# An antibody Fv against the phage tail tube protein GTA-gp10

The starting design is an antibody Fv that sits against a helical surface of the phage tail tube protein GTA-gp10 from Kordiimonas sediminis, mainly through its light chain (LC), with a smaller contribution from its heavy chain (HC). All structures and binding changes described here are computational predictions, not observations.

Target: MAIPLLGEKTLPWSDGALTLRLSIGTMMELEDHMNMGLMTALQTRFADMTIRDLVMLLLAMTGRDFRDPQLIRNVAAELPRNDIAQTMLAVAECLQANLAPQLTPLTQGDDSAAQP

Starting design: VH: QVQLTESGPGLVAPSQSLSITCTVSGFSLTSYAVHWVRQPPGKGLEWLVVINRSGNAAYNSALKSRLSISKDNSKSQVFLKMNSLQTDDTAMYYCARLISDSYWGQGTTLTVSS VL: DIELTQSPATLSVTPGDSVSLSCRASQSVFMFFHWYQQKSHESPRLLIKYAAFLESGIPSRFSGSGSGTDFTLSINSVETEDFGMYFCQQQSSLPLTFGGGTKLEIK

In silico complex, binder last:
Amino acid sequence: MAIPLLGEKTLPWSDGALTLRLSIGTMMELEDHMNMGLMTALQTRFADMTIRDLVMLLLAMTGRDFRDPQLIRNVAAELPRNDIAQTMLAVAECLQANLAPQLTPLTQGDDSAAQP
Amino acid sequence: QVQLTESGPGLVAPSQSLSITCTVSGFSLTSYAVHWVRQPPGKGLEWLVVINRSGNAAYNSALKSRLSISKDNSKSQVFLKMNSLQTDDTAMYYCARLISDSYWGQGTTLTVSS
Amino acid sequence: DIELTQSPATLSVTPGDSVSLSCRASQSVFMFFHWYQQKSHESPRLLIKYAAFLESGIPSRFSGSGSGTDFTLSINSVETEDFGMYFCQQQSSLPLTFGGGTKLEIK
């Protein structure tokens, strides 16, 4: 039995589907890697997002080591054989679902993702 | 199917308080936040407030001193209250489910006039 | 607050023309950016979500592009039912903000 987590997103992928999630621990690892806050990255680095950024986020959201060169190459090789636009949408939805409560320092967050 | 429906008094005098109710169906208020947005006649949309699934709220800072929001999860209702109404509070008032989704009520008109 | 500036304020076109509407954000909103259509006496209708993704049931003549601060809504071969107001919206941070609108009207 699987209990769906808030902010999870299912992405069709070559051999079935990927489950995207973004834990606080993973957010911290991404921030350490980028040497900036994730909210800052959304406003700066991700304003001109690279394919490498997309691959990094996809690896992080699937619980894989986004610093591993072999995993990076594997996902990069798979991207052209998958719907890149749908991948970007799923990543964006996952980011928004997990970051919305943390984007409003004057207010409590909004959680629009349904729990099944 | 997801639906939101607003109901309110229609016409109120200046300086009075407004209460508008949003009744939702097709989803639980324990799973989704609800937003309020208003639109003065012939003008753009202004976000007012959100109440999240836990009952916590965030307010448009320009209006925060006059707004409050609450909900009753068992009745599937969200309540917007606005104090000290002025004529420029005349607008269509919408409740909506936003962020990952886009479901809007049909809106309810508030006219503030003596 | 994140300010959204729409241009032009009004577009006068003949059915069959193709048009583009612009919206600029005062700071990056990444892809947390949406386009709405609003006809007289109706609530807003979502057209494009996350800058570029067509909402279910919206005709394919609508498309969106952009990321960060500069966003474009394109309508290929405008139809008579497309006349009305168009608003952009960001959902990157609270307060949620909307652009001032572009009115698409018949020439």
């Amino acid at each position: 039995m699987a209990i769906p987590l808030l902010g999870e997103k299912t992405l069709p992928w070559s051999d079935g589907a990927l489950t995207l999630r973004l834990s606080i621990g993973t957010m911290m690892e991404l921030e350490d890697h980028m040497n900036m806050g994730l909210m800052t990255a959304l406003q700066t680095r991700f304003a001109d997002m690279t394919i490498r950024d997309l691959v990094m986020l996809l690896l992080a959201m699937t619980g894989r080591d986004f610093r591993d060169p072999q995993l990076i190459r594997n996902v990069a090789a798979e991207l052209p054989r998958n719907d890149i636009a749908q991948t970007m949408l799923a990543v964006a939805e996952c980011l928004q679902a997990n970051l919305a409560p943390q984007l409003t320092p004057l207010t409590q967050g909004d959680d629009s993702a349904a729990q099944p | 199917q997801v639906q939101l429906t607003e109901s309110g008094p229609g016409l109120v005098a200046p300086s009075q308080s407004l209460s508008i109710t949003c009744t939702v169906s097709g989803f639980s208020l324990t799973s989704y936040a609800v937003h309020w947005v208003r639109q003065p006649p012939g003008k753009g949309l202004e976000w007012l407030v959100v109440i999240n699934r836990s009952g916590n709220a965030a307010y448009n800072s320009a209006l925060k001193s006059r707004l409050s929001i609450s909900k009753d999860n068992s009745k599937s209702q969200v309540f917007l209250k606005m104090n000290s109404l002025q004529t420029d509070d005349t607008a269509m008032y919408y409740c909506a489910r936003l962020i990952s989704d886009s479901y809007w009520g049909q809106g309810t008109t508030l006219t503030v006039s003596s | 607050d994140i300010e959204l500036t729409q241009s032009p304020a009004t577009l006068s076109v003949t059915p069959g023309d193709s048009v583009s509407l612009s919206c600029r954000a005062s700071q990056s909103v990444f892809m947390f950016f949406h386009w709405y259509q609003q006809k007289s006496h109706e609530s807003p209708r979502l057209l494009i979500k996350y800058a570029a993704f067509l909402e279910s049931g919206i005709p394919s003549r609508f498309s969106g592009s952009g990321s960060g601060t500069d966003f474009t809504l394109s309508i290929n071969s405008v139809e008579t039912e497309d006349f009305g107001m168009y608003f952009c919206q960001q959902q990157s941070s609270l307060p949620l903000t909307f652009g001032g609108g572009t009115k698409l009207e018949i020439k």

Numbering is sequential along each chain. Binder residues are labelled HC or LC, and unlabelled residues belong to the target.

LC Phe30, LC Met31 and LC Phe32 cover a hydrophobic patch that includes Leu42, Phe46, Ala92 and Leu95. Nearby, LC Tyr50 and LC Phe53 lie along the helix bearing Leu89, while HC Ile99 and LC Gln91 meet Gln96. Each mutant is made from the baseline, the best design so far, and compared with it.

## LC CDR2 and the target helix

The first mutant has isoleucine in place of HC Tyr32, which makes no steady target contact, and valine in place of LC Tyr50, which rests on Leu89, Ala92, Glu93 and Gln96 and hydrogen-bonds to Gln96. Its predicted affinity sinks far below the baseline, and no reliable binding arrangement emerges. Valine offers neither tyrosine's broad ring nor its hydroxyl, a likely cost, although the HC mutation may contribute.

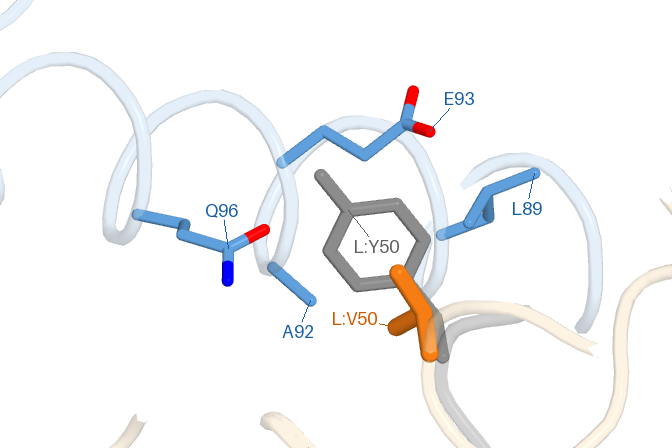
Valine in place of LC Tyr50 near Leu89, Ala92, Glu93 and Gln96, with the old side chain gray, the new one orange and target residues blue. These views use one predicted model apiece and draw its polar contacts as dashes; the description keeps to bonds found in a majority of the models.

Next come glutamate in place of LC Tyr50 and histidine in place of LC Phe53, whose ring covers Ala85 and Leu89. In the model this looks like a much worse binder, again without a dependable position. Both mutations bring polarity to a largely nonpolar surface, and the glutamate might repel Glu93.

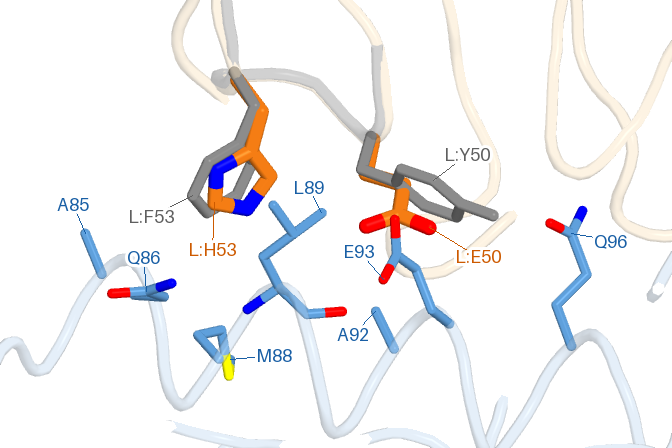
Glutamate at LC 50 and histidine at LC 53, laid onto the earlier pose near Ala85, Leu89, Glu93 and Gln96.

## HC CDR2 and LC CDR1

This mutant has tyrosine in place of HC Arg53, phenylalanine in place of HC Asn56 and glutamate in place of LC Ser28. The original residues respectively lean on Leu6, graze Gln108 and rest against Gln43. Against the target, it is predicted to perform worse than the baseline. The Fv docks differently: HC Phe56 lies on Leu42 and Gln43, HC Tyr53 skims Ala92 and Gln96, and LC Glu28 forms a backbone hydrogen bond with Arg52. These contacts apparently fail to compensate for the original arrangement.

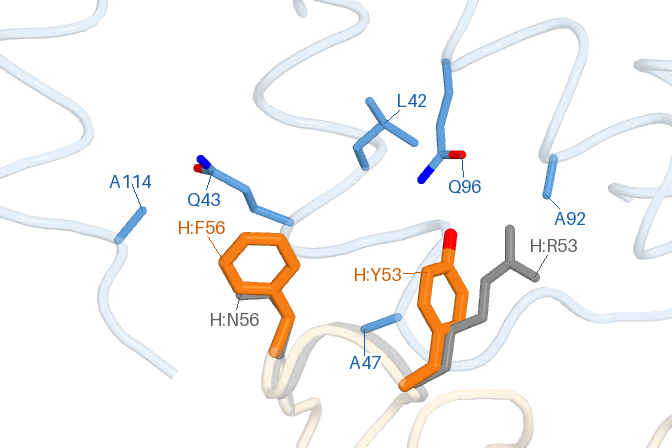
Phenylalanine at HC 56 and tyrosine at HC 53 with Leu42, Gln43, Ala92 and Gln96, the old binder laid onto the new pose.

After lysine is put in place of HC His35, glutamine in place of HC Val50 and valine in place of LC Ser28, of which only the serine steadily touches the target, the binder is expected to show a large loss in affinity. It has no convincing placement. Lysine may disturb the packing between the antibody domains, but the contacts cannot identify the cause.

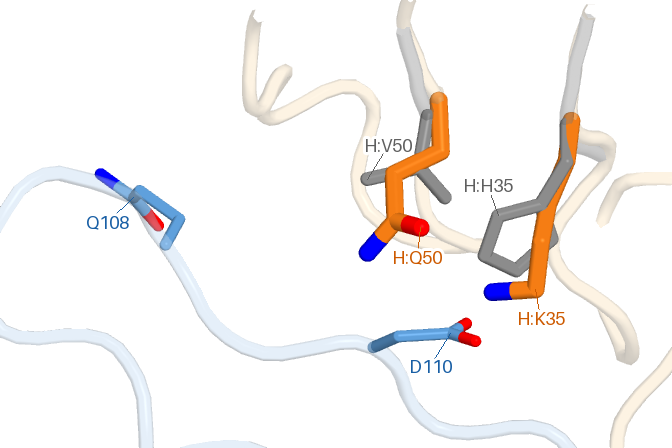
Glutamine at HC 50 and lysine at HC 35, laid onto the earlier pose near Gln108 and Asp110.

Another mutant has glutamine in place of HC Ala58, which lacks steady contact, and tyrosine in place of LC Met31, which lies on Ala92. Relative to the baseline, these mutations make a poorer predicted binder. HC Gln58 brushes Leu103 and Pro105, and LC Tyr31 settles on Met88. The Fv shifts, pressing LC Gln91 against Gln96 but breaking the hydrogen bond from LC Tyr50 to Gln96, which may explain the decline.

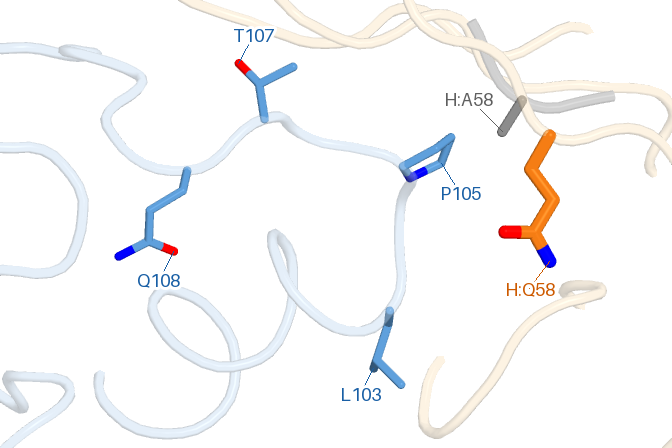
Glutamine in place of HC Ala58, with Leu103, Pro105, Thr107 and Gln108.

Now aspartate goes in place of HC Asn56, which just reaches Gln108, and histidine in place of LC Phe32, which nestles among Leu42, Ala92, Leu95 and Gln96. Computed affinity falls far below the baseline, with no trustworthy placement. The smaller, more polar histidine probably suits this hydrophobic site poorly, though the aspartate's effect is not separated.

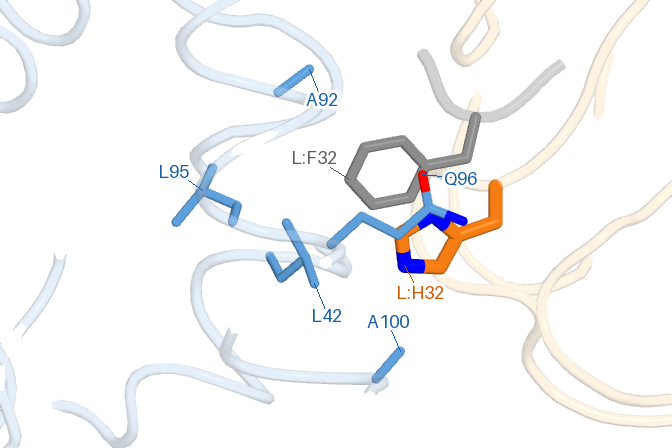
Histidine in place of LC Phe32, with Leu42, Ala92, Leu95, Gln96 and Ala100.

## The CDR3 loops and their neighbours

The next mutant carries threonine in place of HC Leu98, aspartate in place of LC Ser92 and histidine in place of LC Leu94. The HC leucine has no steady target contact, while the LC residues lightly touch Leu103 and Thr104, respectively. It looks like a far worse binder in the prediction, and its position is unresolved. Such slight contacts explain little, though the added polarity could unsettle the loops.

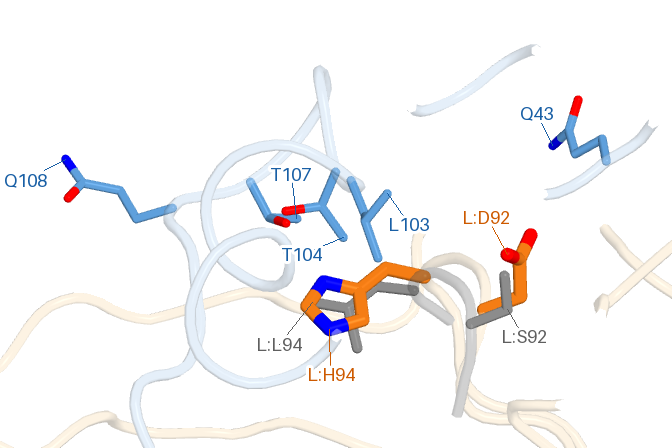
Histidine at LC 94 and aspartate at LC 92, laid onto the earlier pose near Gln43, Leu103 and Thr104.

Consider asparagine in place of LC Gln91, which has a backbone hydrogen bond with Gln96, together with arginine in place of LC Ser93, which grazes Leu103. Against the target, this mutant is predicted to perform better, and it becomes the baseline. LC Asn91 keeps the backbone bond and adds a side-chain bond to Gln96, while LC Arg93 brushes Gln43. The shorter amide may be better positioned, offsetting a shift that separates LC Phe32 from Leu95.

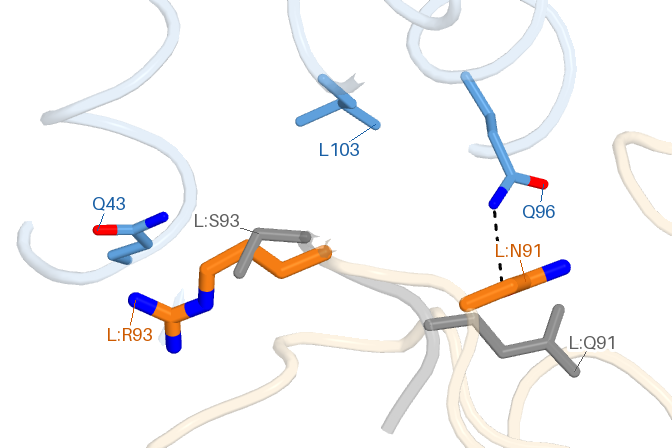
Asparagine at LC 91 and arginine at LC 93, with Gln43, Gln96 and Leu103.

The following mutant has phenylalanine in place of HC Val50, glycine in place of HC Ser100 and methionine in place of LC Ser92. The valine makes no steady contact, the HC serine skims Glu93, Gln96 and Ala97, and the LC serine skims Leu103. The binder is expected to gain affinity, and these mutations join the baseline. LC Met92 fits against Met39, Leu42 and Gln43, whereas HC Phe50 only grazes Thr104 and HC Gly100 only grazes Gln96. As the Fv shifts, LC Ser28 forms hydrogen bonds with Gln43 and LC Phe32 regains Leu95. Methionine's flexible, nonpolar chain is a plausible source of the gain, though it is not tested alone.

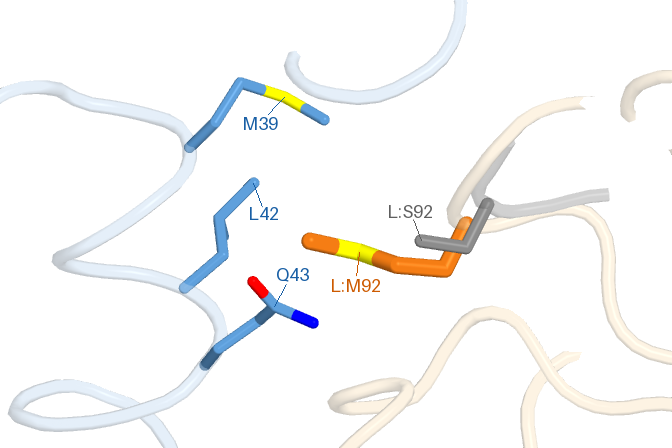
Methionine in place of LC Ser92, with Met39, Leu42 and Gln43.

Next are tyrosine in place of HC Arg53, now skimming Leu6, Ala97 and Pro101, tryptophan in place of the noncontacting HC Ala58, and leucine in place of HC Ile99, which rests on Gln96. Relative to the baseline, they make a poorer modelled binder. HC Tyr53 has no steady contact, but HC Trp58 meets Gln102, HC Leu99 lies on Gln96 and Thr104, and a shift lets LC Ser67 hydrogen-bond to the Ala47 backbone. The contacts do not readily explain the loss.

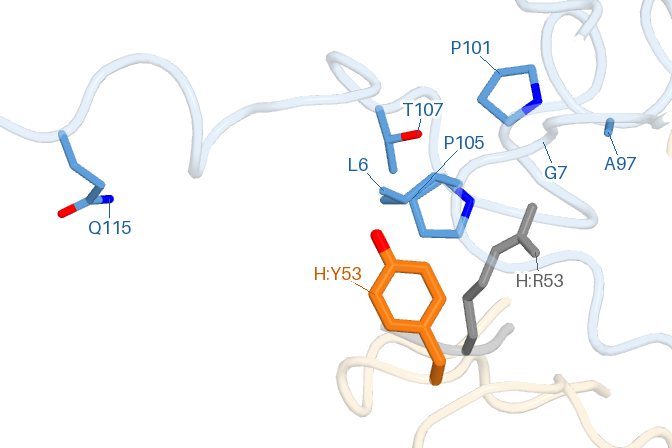
Tyrosine in place of HC Arg53, with Leu6, Gly7, Ala97 and Pro101.

Glutamine in place of LC Asn91 and serine in place of LC Met92 restore the starting residues at the sites facing Gln96 and the Met39 patch. Predicted affinity sinks far below the baseline. LC Gln91 keeps a side-chain bond to Gln96 but loses the backbone one, LC Ser92 merely brushes Met39 and Leu103, and LC Ser28 loses its bonds to Gln43. New contact between HC Asn56 and Pro105 apparently cannot replace this LC support.

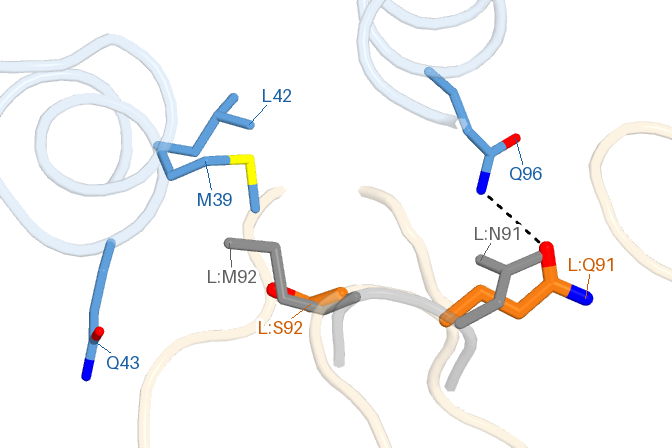
Serine at LC 92 and glutamine at LC 91, with Met39, Leu42, Gln43 and Gln96.

## The HC edge of the interface

This mutant has serine in place of HC Asn52, which grazes Pro101 and Thr104, lysine in place of the lightly touching HC Arg53, and threonine in place of LC Phe53, which covers Ala85 and Leu89. It looks like a much worse binder in the model. With the Fv displaced, HC Ser52 hydrogen-bonds to Asp110 and HC Lys53 skims Leu6. LC Thr53 holds Leu89 but not Ala85, so reduced coverage of the helix may be partly responsible.

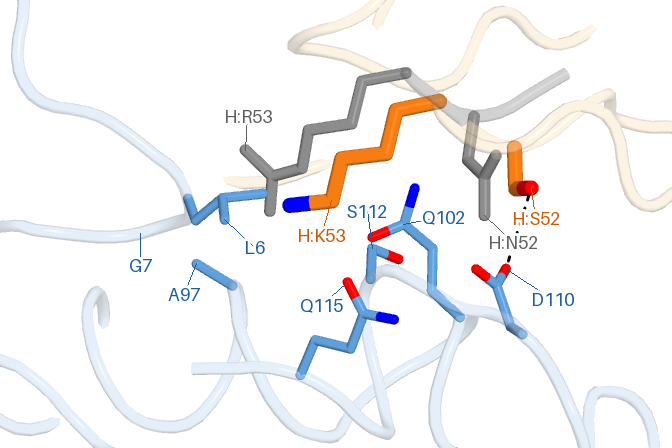
Lysine at HC 53 and serine at HC 52, with Leu6, Ala97, Gln102 and Asp110.

With tyrosine in place of the same HC Asn52 and glutamate in place of HC Gly55, which has no steady contact, the mutant is predicted to perform worse against the target. The Fv shifts, and both HC Tyr52 and HC Phe50 rest on Gln102, while HC Glu55 stays clear of the target. The contacts leave the decline unexplained, but losing glycine could strain the loop.

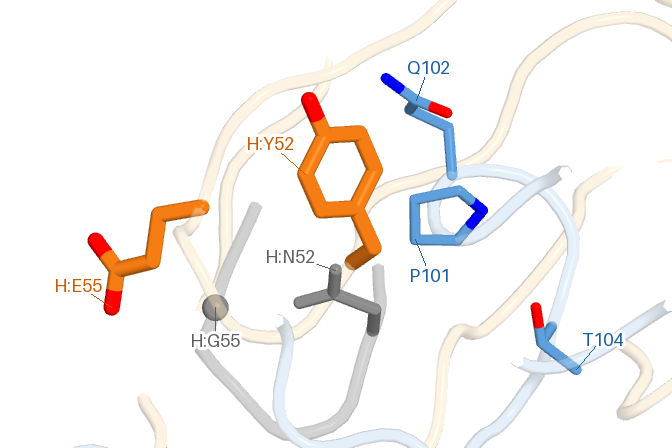
Tyrosine at HC 52 and glutamate at HC 55, with Pro101, Gln102 and Thr104.

Another mutant combines histidine in place of HC Arg53 and isoleucine in place of HC Ala58, both peripheral, with serine in place of LC Met92 on the Met39 patch. The binder is expected to show a large loss in affinity. HC His53 lies on Leu6, but neither HC Ile58 nor LC Ser92 keeps steady contact. A shift also costs LC Ser28 its backbone bond with Gln43 and LC Met31 its contact with Met88. This second loss involving serine at LC 92 strengthens the case for methionine.

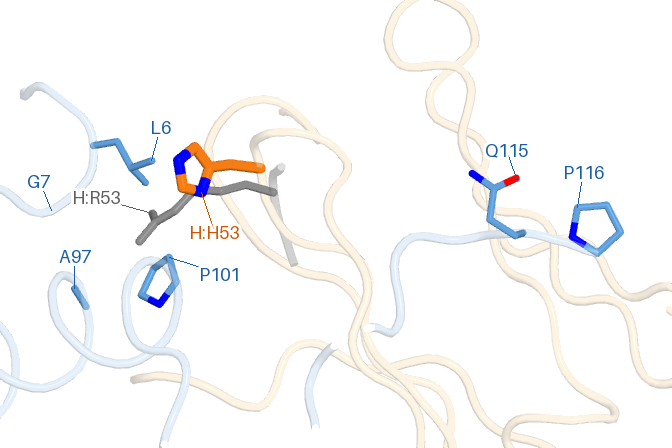
Histidine in place of HC Arg53, with Leu6, Gly7, Ala97 and Pro101.

## Around Gln96

Now glutamine goes in place of HC Phe50, which grazes Thr104, and aspartate in place of LC Asn91, which hydrogen-bonds to Gln96. Relative to the baseline, this makes a better predicted binder, and both mutations are carried forward. HC Gln50 has no steady target contact. LC Asp91 preserves the bonds to Gln96, and HC Gly100 gains a backbone bond to it, although the shifted Fv loses a bond from LC Ser28 to Gln43 and the contact of LC Phe32 with Leu95. A carboxylate may be a stronger acceptor for the Gln96 amide. HC Gln50 also appeared in an earlier losing mutant, so it is evidently tolerated in at least this setting.

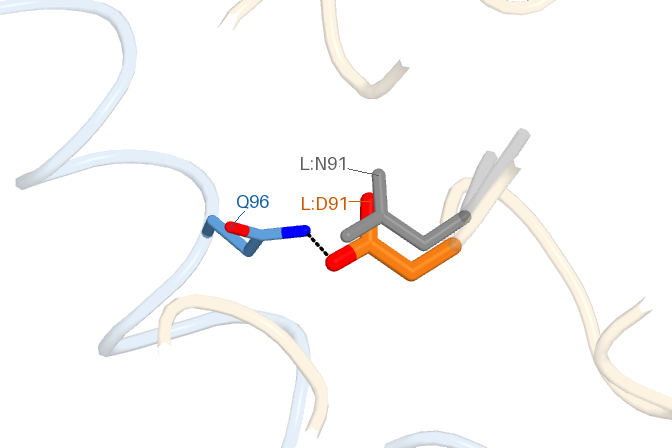
Aspartate in place of LC Asn91, with Gln96.

The next mutant has valine in place of HC Ile99, which rests on Gln96, and aspartate in place of LC Ser28, which lies against Gln43 and shares a backbone bond with it. Its computed affinity drops far below the baseline, and no reliable arrangement is found. A shorter side chain at Gln96 and a new charge at Gln43 could each weaken the fit.

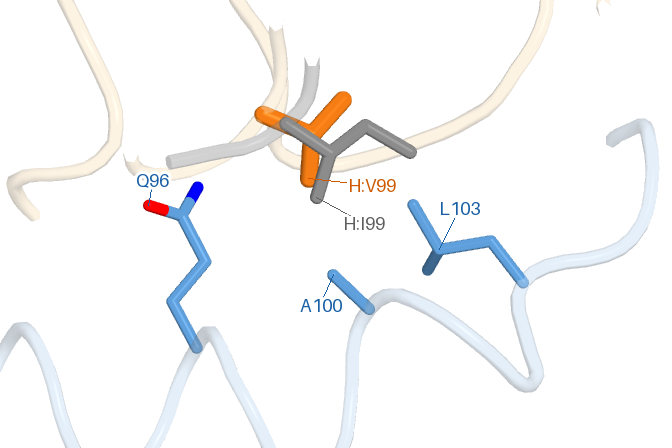
Valine in place of HC Ile99, with Gln96, Ala100 and Leu103.

Leucine in place of HC Arg53, now just touching Pro101, is paired with lysine in place of LC Asp91, the partner of Gln96. In the prediction this looks like a far worse binder. HC Leu53 lacks steady contact, and LC Lys91 only grazes Gln96, probably because it is long and its side chain cannot accept a hydrogen bond. The shift restores the LC Ser28 bond and LC Phe32 contact just lost, but brings HC Asp101 near the like-charged Glu93.

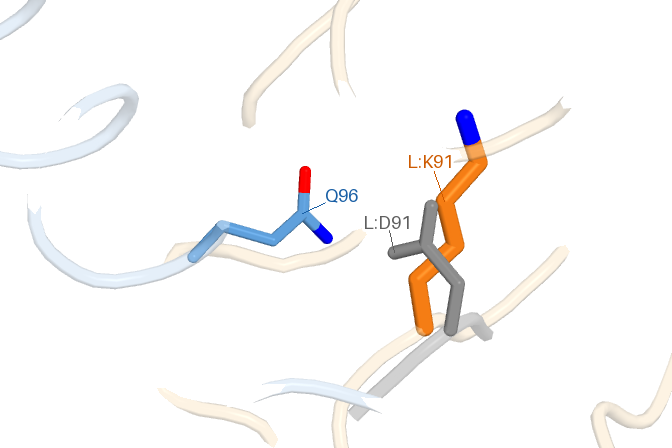
Lysine in place of LC Asp91, with Gln96.

With threonine in place of HC Ile99, against Gln96, and tyrosine in place of LC Leu94, now lying on Leu103, the mutant is predicted to perform far worse against the target. LC Tyr94 covers Leu103 and Thr104, but HC Thr99 only skims Gln96. The Fv moves, HC Gly100 and LC Asp91 lose their backbone bonds to Gln96, and LC Arg93 leaves Met39. The loosened grip on Gln96 probably outweighs the ring's extra contact.

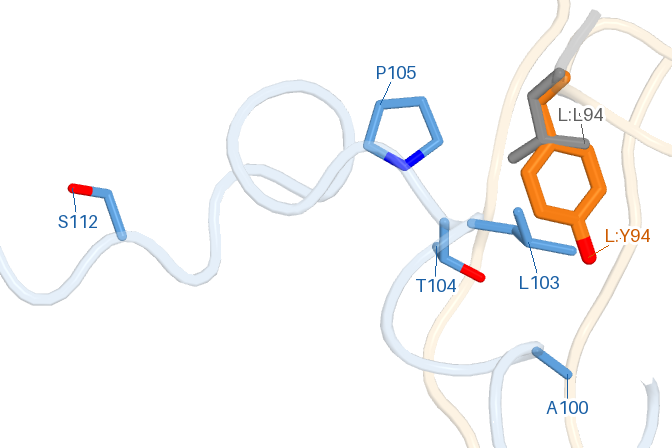
Tyrosine in place of LC Leu94, with Ala100, Leu103, Thr104 and Pro105.

## What the target wants from a binder

The best design differs from the start by HC Gln50, HC Gly100, LC Asp91, LC Met92 and LC Arg93. It is predicted to bind far better, with a confidently modelled interface.

Final design: VH: QVQLTESGPGLVAPSQSLSITCTVSGFSLTSYAVHWVRQPPGKGLEWLVQINRSGNAAYNSALKSRLSISKDNSKSQVFLKMNSLQTDDTAMYYCARLIGDSYWGQGTTLTVSS VL: DIELTQSPATLSVTPGDSVSLSCRASQSVFMFFHWYQQKSHESPRLLIKYAAFLESGIPSRFSGSGSGTDFTLSINSVETEDFGMYFCQQDMRLPLTFGGGTKLEIK

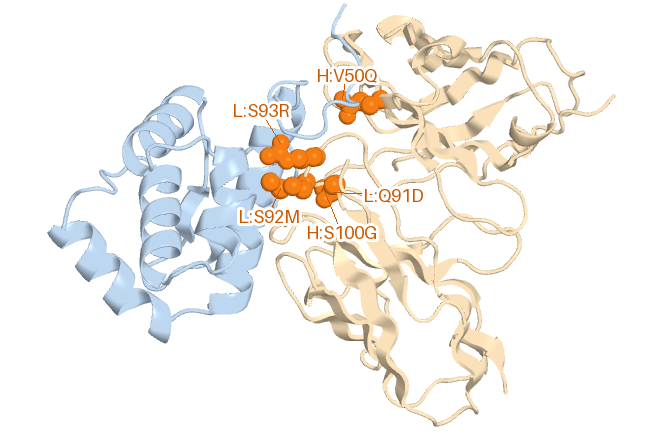
The whole final complex, with the target pale blue, the binder pale orange and side chains that differ from the start as orange spheres.

The predictions favor a close fit around Gln96: a short hydrogen-bond acceptor at LC 91, tyrosine at LC 50, isoleucine at HC 99 and the backbone of HC Gly100. They also favor nonpolar cover for the helices, with LC Phe30 on Leu42, Phe46, Met49 and Leu95, LC Met31 and LC Phe32 on Ala92, LC Phe53 on Ala85 and Leu89, and LC Met92 on Met39 and Leu42. At the rim, LC Gln27, LC Ser28 and LC Arg93 hydrogen-bond to Gln43, and LC Leu94 rests on Leu103.

The predictions disfavor smaller or more polar replacements for the LC aromatic residues, lysine at LC 91, serine at LC 92, and substitutions at LC Ser28 or HC Ile99. Added bulk in HC CDR2 often makes new contacts without a predicted benefit. Because every mutant combines mutations, these preferences are inferences, best supported where a position gives a consistent result in different combinations.